The binder covered a surface made mostly of loops on a bacterial 2Fe-2S ferredoxin-type domain, where a cysteine-rich stretch and small hydrophobic residues lay between acidic patches. Structures and binding outcomes alike were computed, not measured.

Target: MLVKSEGTNSQIEVIVDGDSHHFELAENGDTILDAAIAIDADVPFACKGGVCCACKAKVMEGSVKMDVNYALDEDEVEEGYILTCQSHPTSDKVVIDFDEI

Starting binder, an 88-residue minibinder: SLKRKKRRLERYKGYPSAKIVSKRFYDLIDLMEKYQGYPEIKEILYRFNLLRNAIESAKDPYDIAFMMYASYLSQLRVRKRVLEIVNQ

Structure prediction before any mutation:
Amino acid sequence: MLVKSEGTNSQIEVIVDGDSHHFELAENGDTILDAAIAIDADVPFACKGGVCCACKAKVMEGSVKMDVNYALDEDEVEEGYILTCQSHPTSDKVVIDFDEI
Amino acid sequence: SLKRKKRRLERYKGYPSAKIVSKRFYDLIDLMEKYQGYPEIKEILYRFNLLRNAIESAKDPYDIAFMMYASYLSQLRVRKRVLEIVNQ
């Protein structure tokens, strides 16, 4: 008997410049930023290393986990801001808004 | 697009000039290189070098300005953290 493991996919919506983009993403897969880039969403970024706020966005629905965070303070994190270059979905549906800054 | 790049810069009105932010960025890199014997500073420096590579590879001045401004507050926070580590 073969035992296979698969990551479960979350349904991701990314809002940037008023346009919505939708894709699926597993928690153990790419970051939200890289997945958005892969589907040609024009999302902002620079370091991809967690040390700048270029990829900052706000979680409007659902939850994420960040690999590292050297750029957001505690208040920003509590308000729902994330570094999308470090973020992975942890709920079935996640809505990310790059326009809420 | 050029419209989007210009729009993204509007949020940084009131920040120091891109030239000033750039100088402060490279001064911070030099500071971290001096103290990279501290593991936390070495980790942060590695990640700031990713940003440096992105900036130095960029050809569009609007992209360069955006990356400088988007990192400015992070630069200030990291400089404070570096000085805390070395002064303990």

Each mutant was made from, and compared with, the best design so far, called the template.

## Mutant 1

The binder with R to K at position 47 was predicted to grip the target about as tightly. In helix 3, R47 had hydrogen-bonded to the backbone of target G49 and lain against G49, V51, V68 and Y70. Lysine kept only the packing with G49 and V51, so a long, positive side chain apparently sufficed. The template stayed.

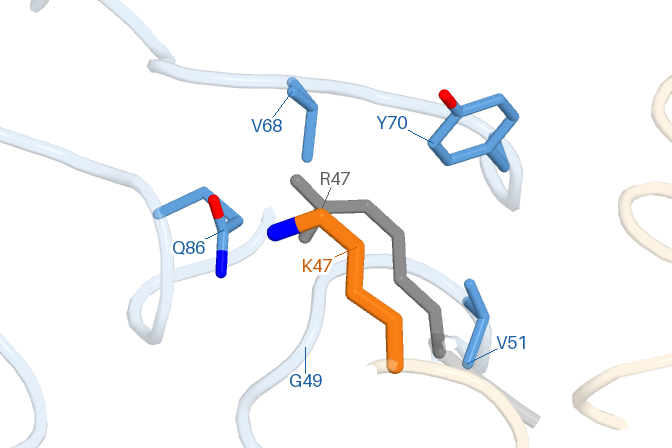
R to K at position 47 near target G49, V51, V68 and Y70, with the old side chain gray, the new one orange and target residues blue. Here and below, any dashes link polar atoms that lie close in one sampled model; some don't hold up in repeat predictions, and the text doesn't count them.

## Mutant 2

Modelled binding under S to W at position 74 was severely impaired. This helix 4 serine had hydrogen-bonded to the backbone of target V51. Tryptophan touched target V51 and A71 but lost that bond, and its bulk probably displaced helix 3, where binder I44, R47 and F48 each lost a contact.

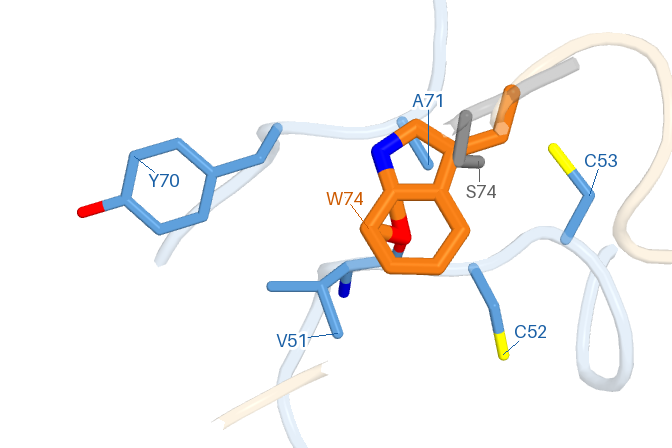
S to W at position 74, with target V51, Y70 and A71.

## Mutant 3

Introducing V to M at position 78 gave tighter predicted binding. The helix 4 valine had only grazed target Y70, whereas the longer methionine rested against it. Binder R8 also gained a salt bridge to target D17, and either change may have helped. This became the template.

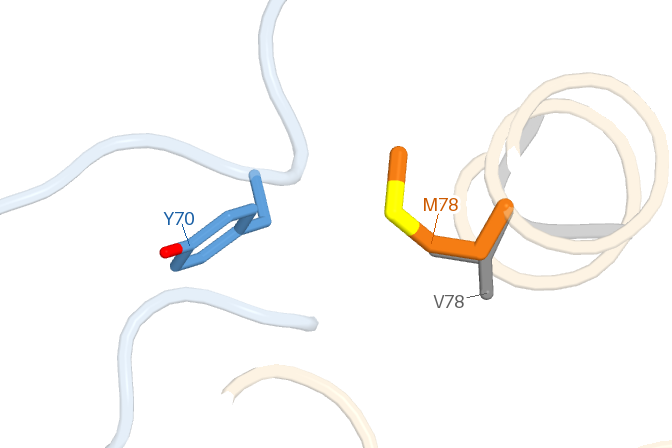
V to M at position 78, with target Y70.

## Mutant 4

For R to D at position 47, predicted binding deteriorated sharply. Aspartate hydrogen-bonded to target Y70 but gave up arginine's contacts with G49, V51 and V68. Binder R7 and R8 also lost their salt bridges to target D17. A short, negative side chain probably suited this acidic target poorly.

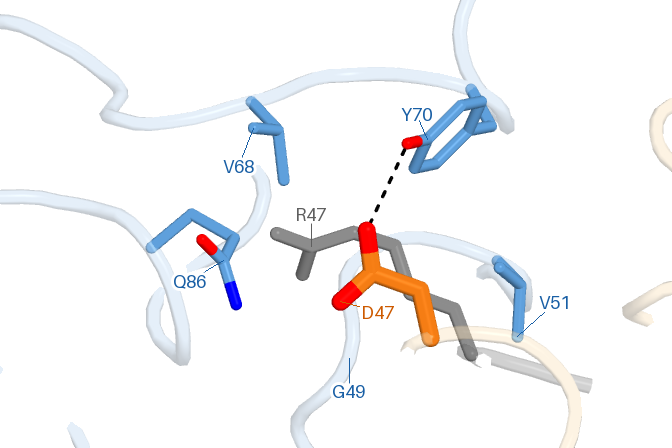
R to D at position 47, with target G49, V51, V68 and Y70.

## Mutant 5

In the mutant with R to Y at position 7, F to L at position 48 and L to I at position 51, the modelled interaction was greatly weakened. In helix 1, tyrosine could not replace arginine's salt bridge to target D17. In helix 3, L48 lost phenylalanine's contact with target V51, while I51 kept target C47 and added V51. This mutant alone could not assign the blame.

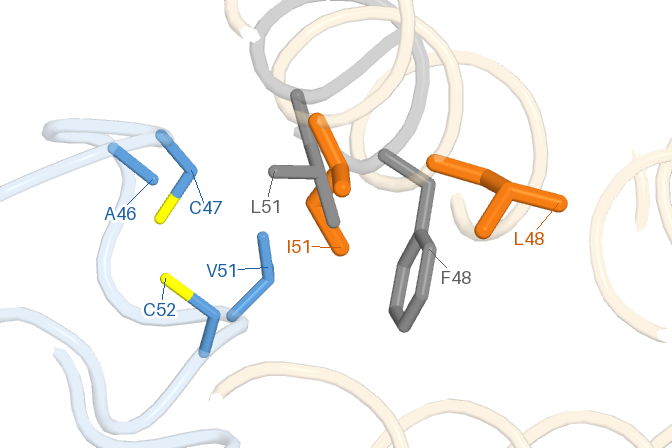
L to I at position 51 and F to L at position 48, with target C47 and V51.

## Mutant 6

After R to Y at position 8 and A to F at position 54, predicted affinity was lower. Binder R8 had held target D17, D42 and P44; in a shifted pose, tyrosine lay against target C53, K56 and I101 instead. Binder F54 reached target A46, which alanine had hardly met, but R4 lost both its salt bridges. Weaker charge pairing was a plausible cause, though the mutations were not separated.

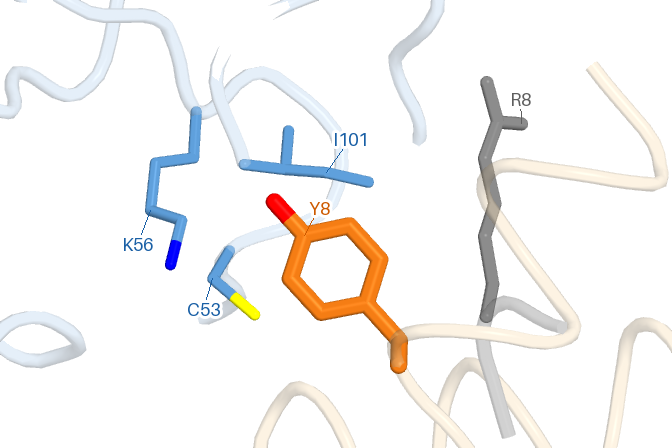
R to Y at position 8, with target C53, K56 and I101 and the old binder laid onto the new pose.

## Mutant 7

The form with L to F at position 51, F to Y at position 66 and S to E at position 74 was predicted to grip far less tightly. The original residues had met target C47, the P44 and A54 pair, and the V51 backbone, respectively. The mutant could not be placed reliably on the target, so its contacts were unknown. Added bulk or the new negative charge may have been responsible.

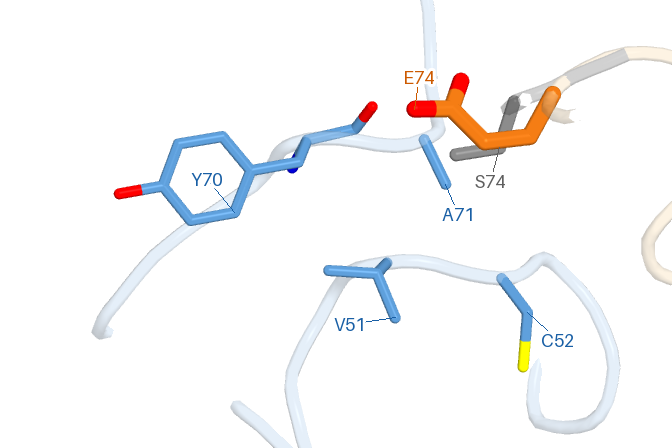
S to E at position 74, with target V51, Y70 and A71.

## Mutant 8

Computed binding under A to W at position 70 was impaired. This helix 4 alanine had sat against target A54, with a backbone-to-backbone hydrogen bond to target C53. Tryptophan kept both and added packing on C53, but the salt bridges from binder R4 to target D42 and binder R7 to target D17 disappeared. The large ring may have pushed helix 1 out of position.

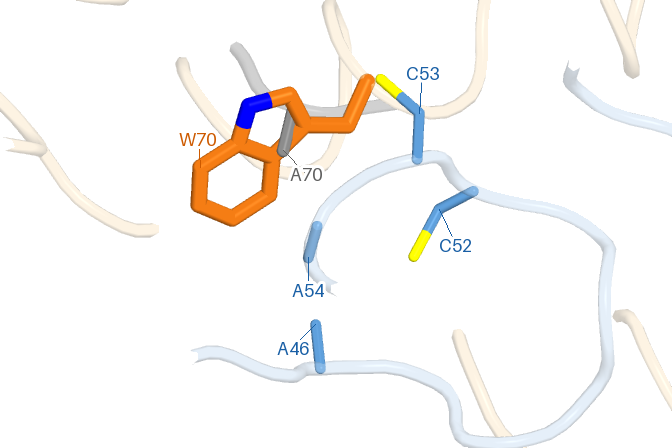
A to W at position 70, with target C53 and A54.

## Mutant 9

Introducing A to L at position 18 and M to T at position 78 produced tighter modelled binding. Neither residue at position 18, in helix 2, made lasting contact with the target. Threonine only brushed target Y70, so methionine's packing there seemed dispensable, while binder R77 gained packing against target D73. The contacts did little to explain the gain. Both mutations entered the template.

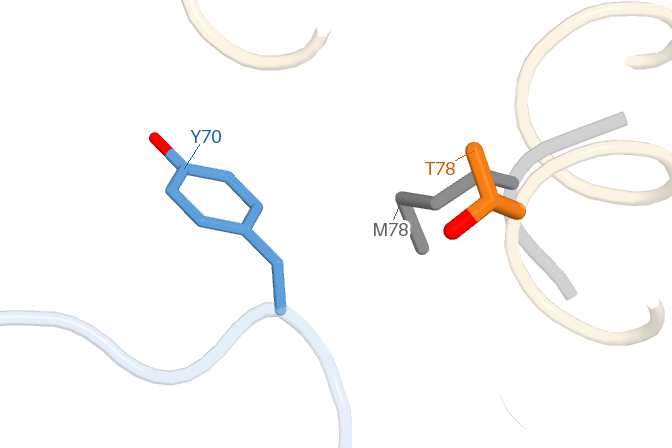
M to T at position 78, with target Y70.

## Mutant 10

For R to H at position 47 and A to H at position 54, predicted binding deteriorated greatly. Binder H47 kept the hydrogen bond to target G49 but no longer reached V68. Binder H54 bonded to the backbone of target A46 and touched C47, while R7 lost its salt bridge to target D17. Histidine is mostly uncharged, so lost charge at position 47 may have mattered, but neither mutation was tested alone.

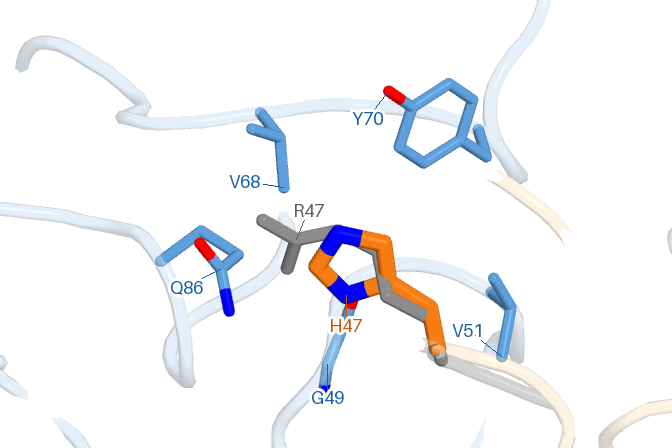
R to H at position 47, with target G49, V51, V68 and Y70.

## Mutant 11

With L to I at position 51 alone, the computed interaction was greatly weakened. Isoleucine kept leucine's contact with target C47 and added V51, so the contacts did not explain the drop. Its branch next to the backbone may have fitted this helical site badly. This mutation could have accounted for much of the loss in mutant 5.

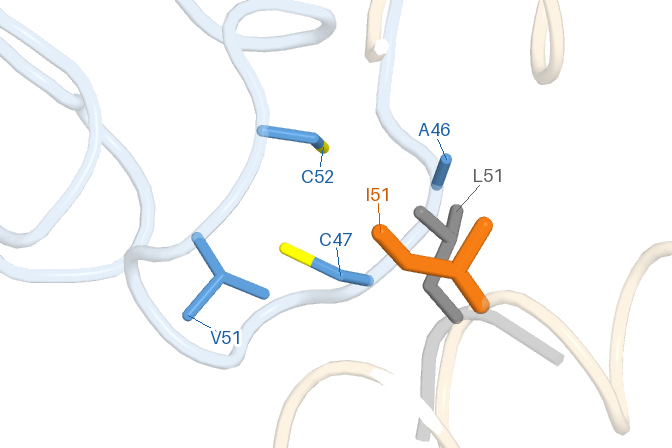
L to I at position 51, with target C47 and V51.

## Mutant 12

After K to R at position 42, F to L at position 48 and A to K at position 54, all in helix 3, predicted affinity was higher. Position 42 stayed clear of the target, and L48 touched target V51 as phenylalanine had. Binder K54 packed against target A46, which alanine had only grazed, and added positive charge near an acidic target. That may have helped, though it was not isolated. All three were carried forward.

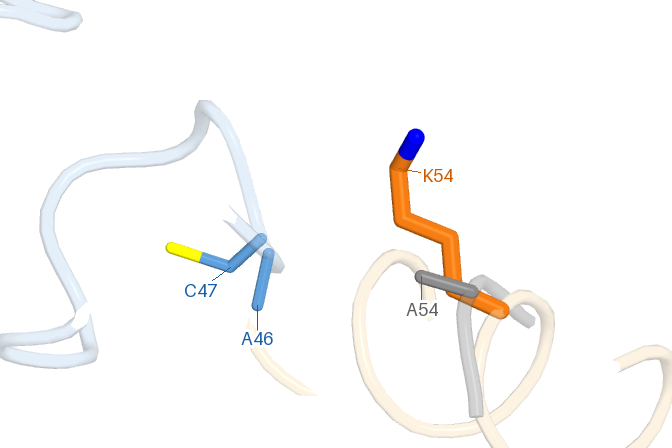
A to K at position 54, with target A46 and C47.

## Mutant 13

The binder with L to F at position 48, K to S at position 59 and A to W at position 70 was expected to grip less tightly. Position 48 still touched target V51, and loop position 59 remained out of contact. W70 added packing on target C53, but the pose shifted, and binder R4 and R7 lost the same salt bridges as in mutant 8.

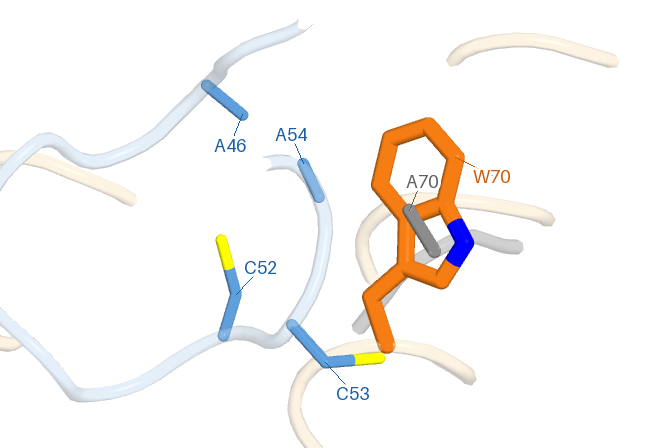
A to W at position 70, with target A46, C52, C53 and A54.

## Mutant 14

Predicted binding under L to F at position 48 was essentially preserved. Both side chains met target V51, although binder L51 lost its contact with target A46. Either hydrophobic residue seemed to serve, suggesting that the gain in mutant 12 had come from its other mutations. The template kept leucine.

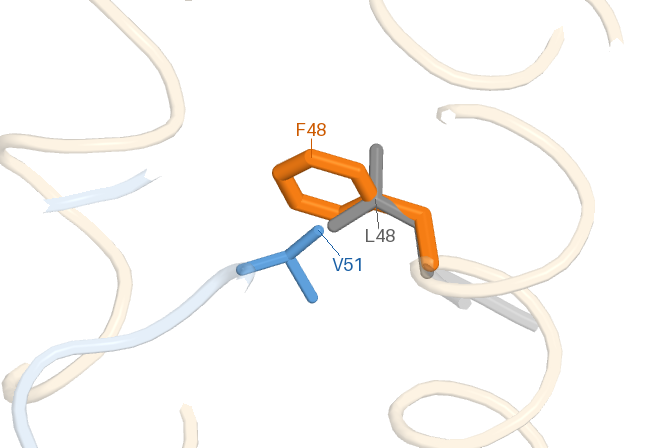
L to F at position 48, with target V51.

## Mutant 15

Introducing A to W at position 70 alone into the current template gave much looser predicted binding. The ring spread over target A46, C52 and C53 in addition to alanine's partner, target A54. Binder R4 and R7 again lost their salt bridges to target D42 and D17, and the extra packing apparently did not compensate.

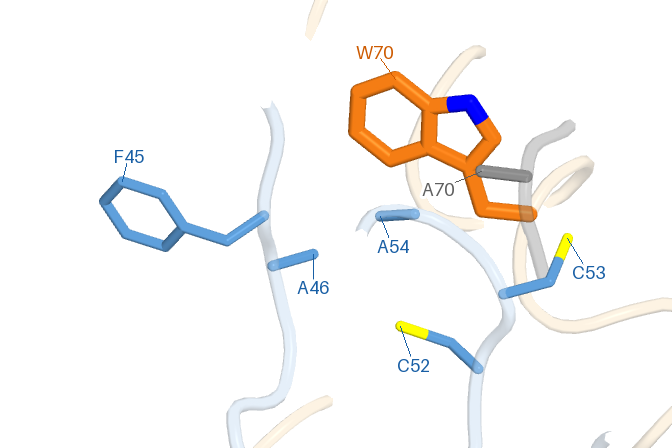
A to W at position 70, with target A46, C52, C53 and A54.

## Mutant 16

For P to I at position 61 with A to W at position 70, modelled binding deteriorated sharply. Position 61, in helix 4, had no stable target contact before or after. W70 added packing on target A46 and C53, the pose moved, and the same two salt bridges broke. Replacing the proline did not rescue the tryptophan.

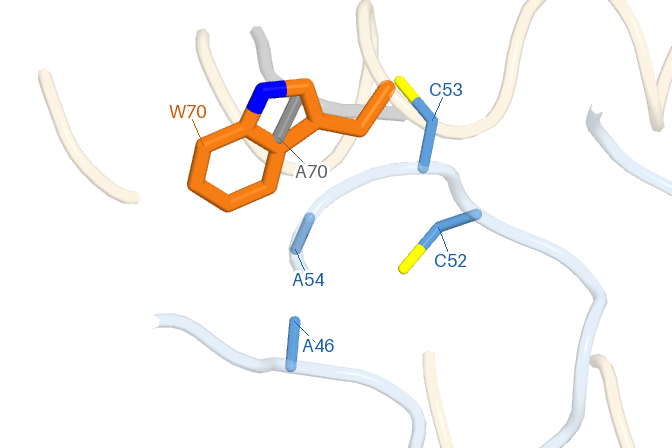
A to W at position 70, with target A46, C53 and A54.

## Mutant 17

In the mutant with I to T at position 44, the predicted interaction was much weakened. This helix 3 isoleucine had lain against target Y70. The smaller, more polar threonine scarcely reached target Y70 or V51, and binder E43 lost its Y70 contact too. The ring probably needed a substantial hydrophobic partner here.

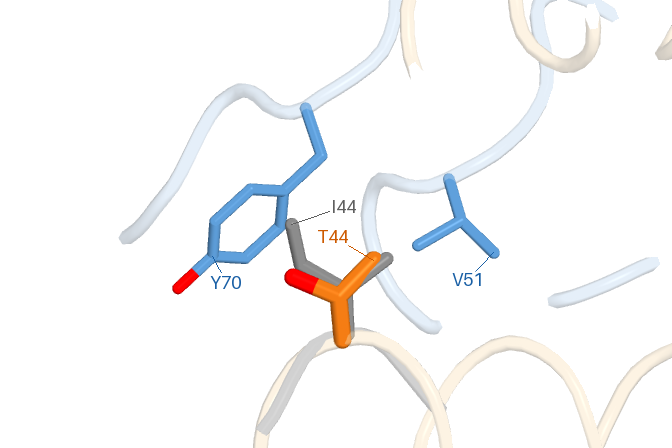
I to T at position 44, with target V51 and Y70.

## Mutant 18

After L to F at position 48 and A to W at position 70, computed affinity was lower. F48 kept the contact with target V51 and W70 added packing on target C53, but the pose shifted and binder R4 and R7 lost their salt bridges to target D42 and D17. The drop was milder than in mutant 15, perhaps because binder L51 gained contacts with target V51 and C52.

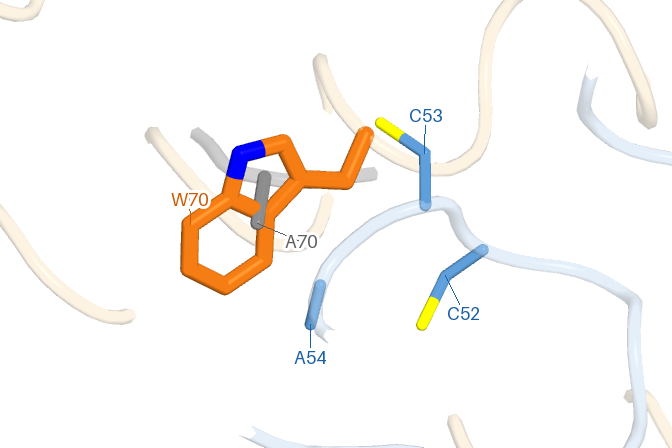
A to W at position 70, with target C52, C53 and A54.

## The final design and what the target wanted

Mutant 12 was the best overall, with a confidently modelled interface and much stronger predicted binding than the start. It carried A to L at position 18, K to R at position 42, F to L at position 48, A to K at position 54 and V to T at position 78.

Final binder: SLKRKKRRLERYKGYPSLKIVSKRFYDLIDLMEKYQGYPEIREILYRLNLLRNKIESAKDPYDIAFMMYASYLSQLRTRKRVLEIVNQ

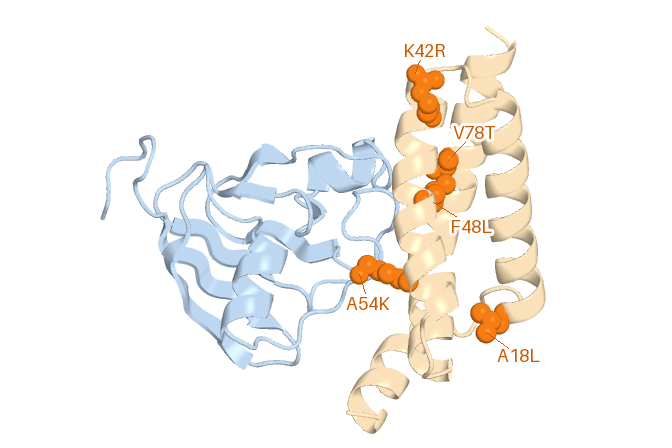
The whole final complex, with the target pale blue, the binder pale orange and side chains that differ from the start as orange spheres.

The predictions favored positive residues facing the target's acidic patches: binder R4, R7 and R8 near target D17 and D42, and binder R77, never mutated, near target D73 and E76. Binder position 47 needed a long, positive side chain, arginine or lysine, beside target G49 and V51.

Between the patches, they favored close hydrophobic packing: isoleucine at binder position 44 against target Y70, leucine or phenylalanine at 48 against target V51, and leucine at 51 against target A46 and C47. Binder F66 and M67 covered target P44, A54 and A46, and lysine at binder position 54 was compatible with the best result. Binder positions 70 and 74 were best left small, as alanine and serine hydrogen-bonded to the target backbone.

The predictions argued against tryptophan at binder position 70 or 74, aspartate at 47, threonine at 44 and isoleucine at 51, and against extra packing that came at the cost of the helix 1 salt bridges.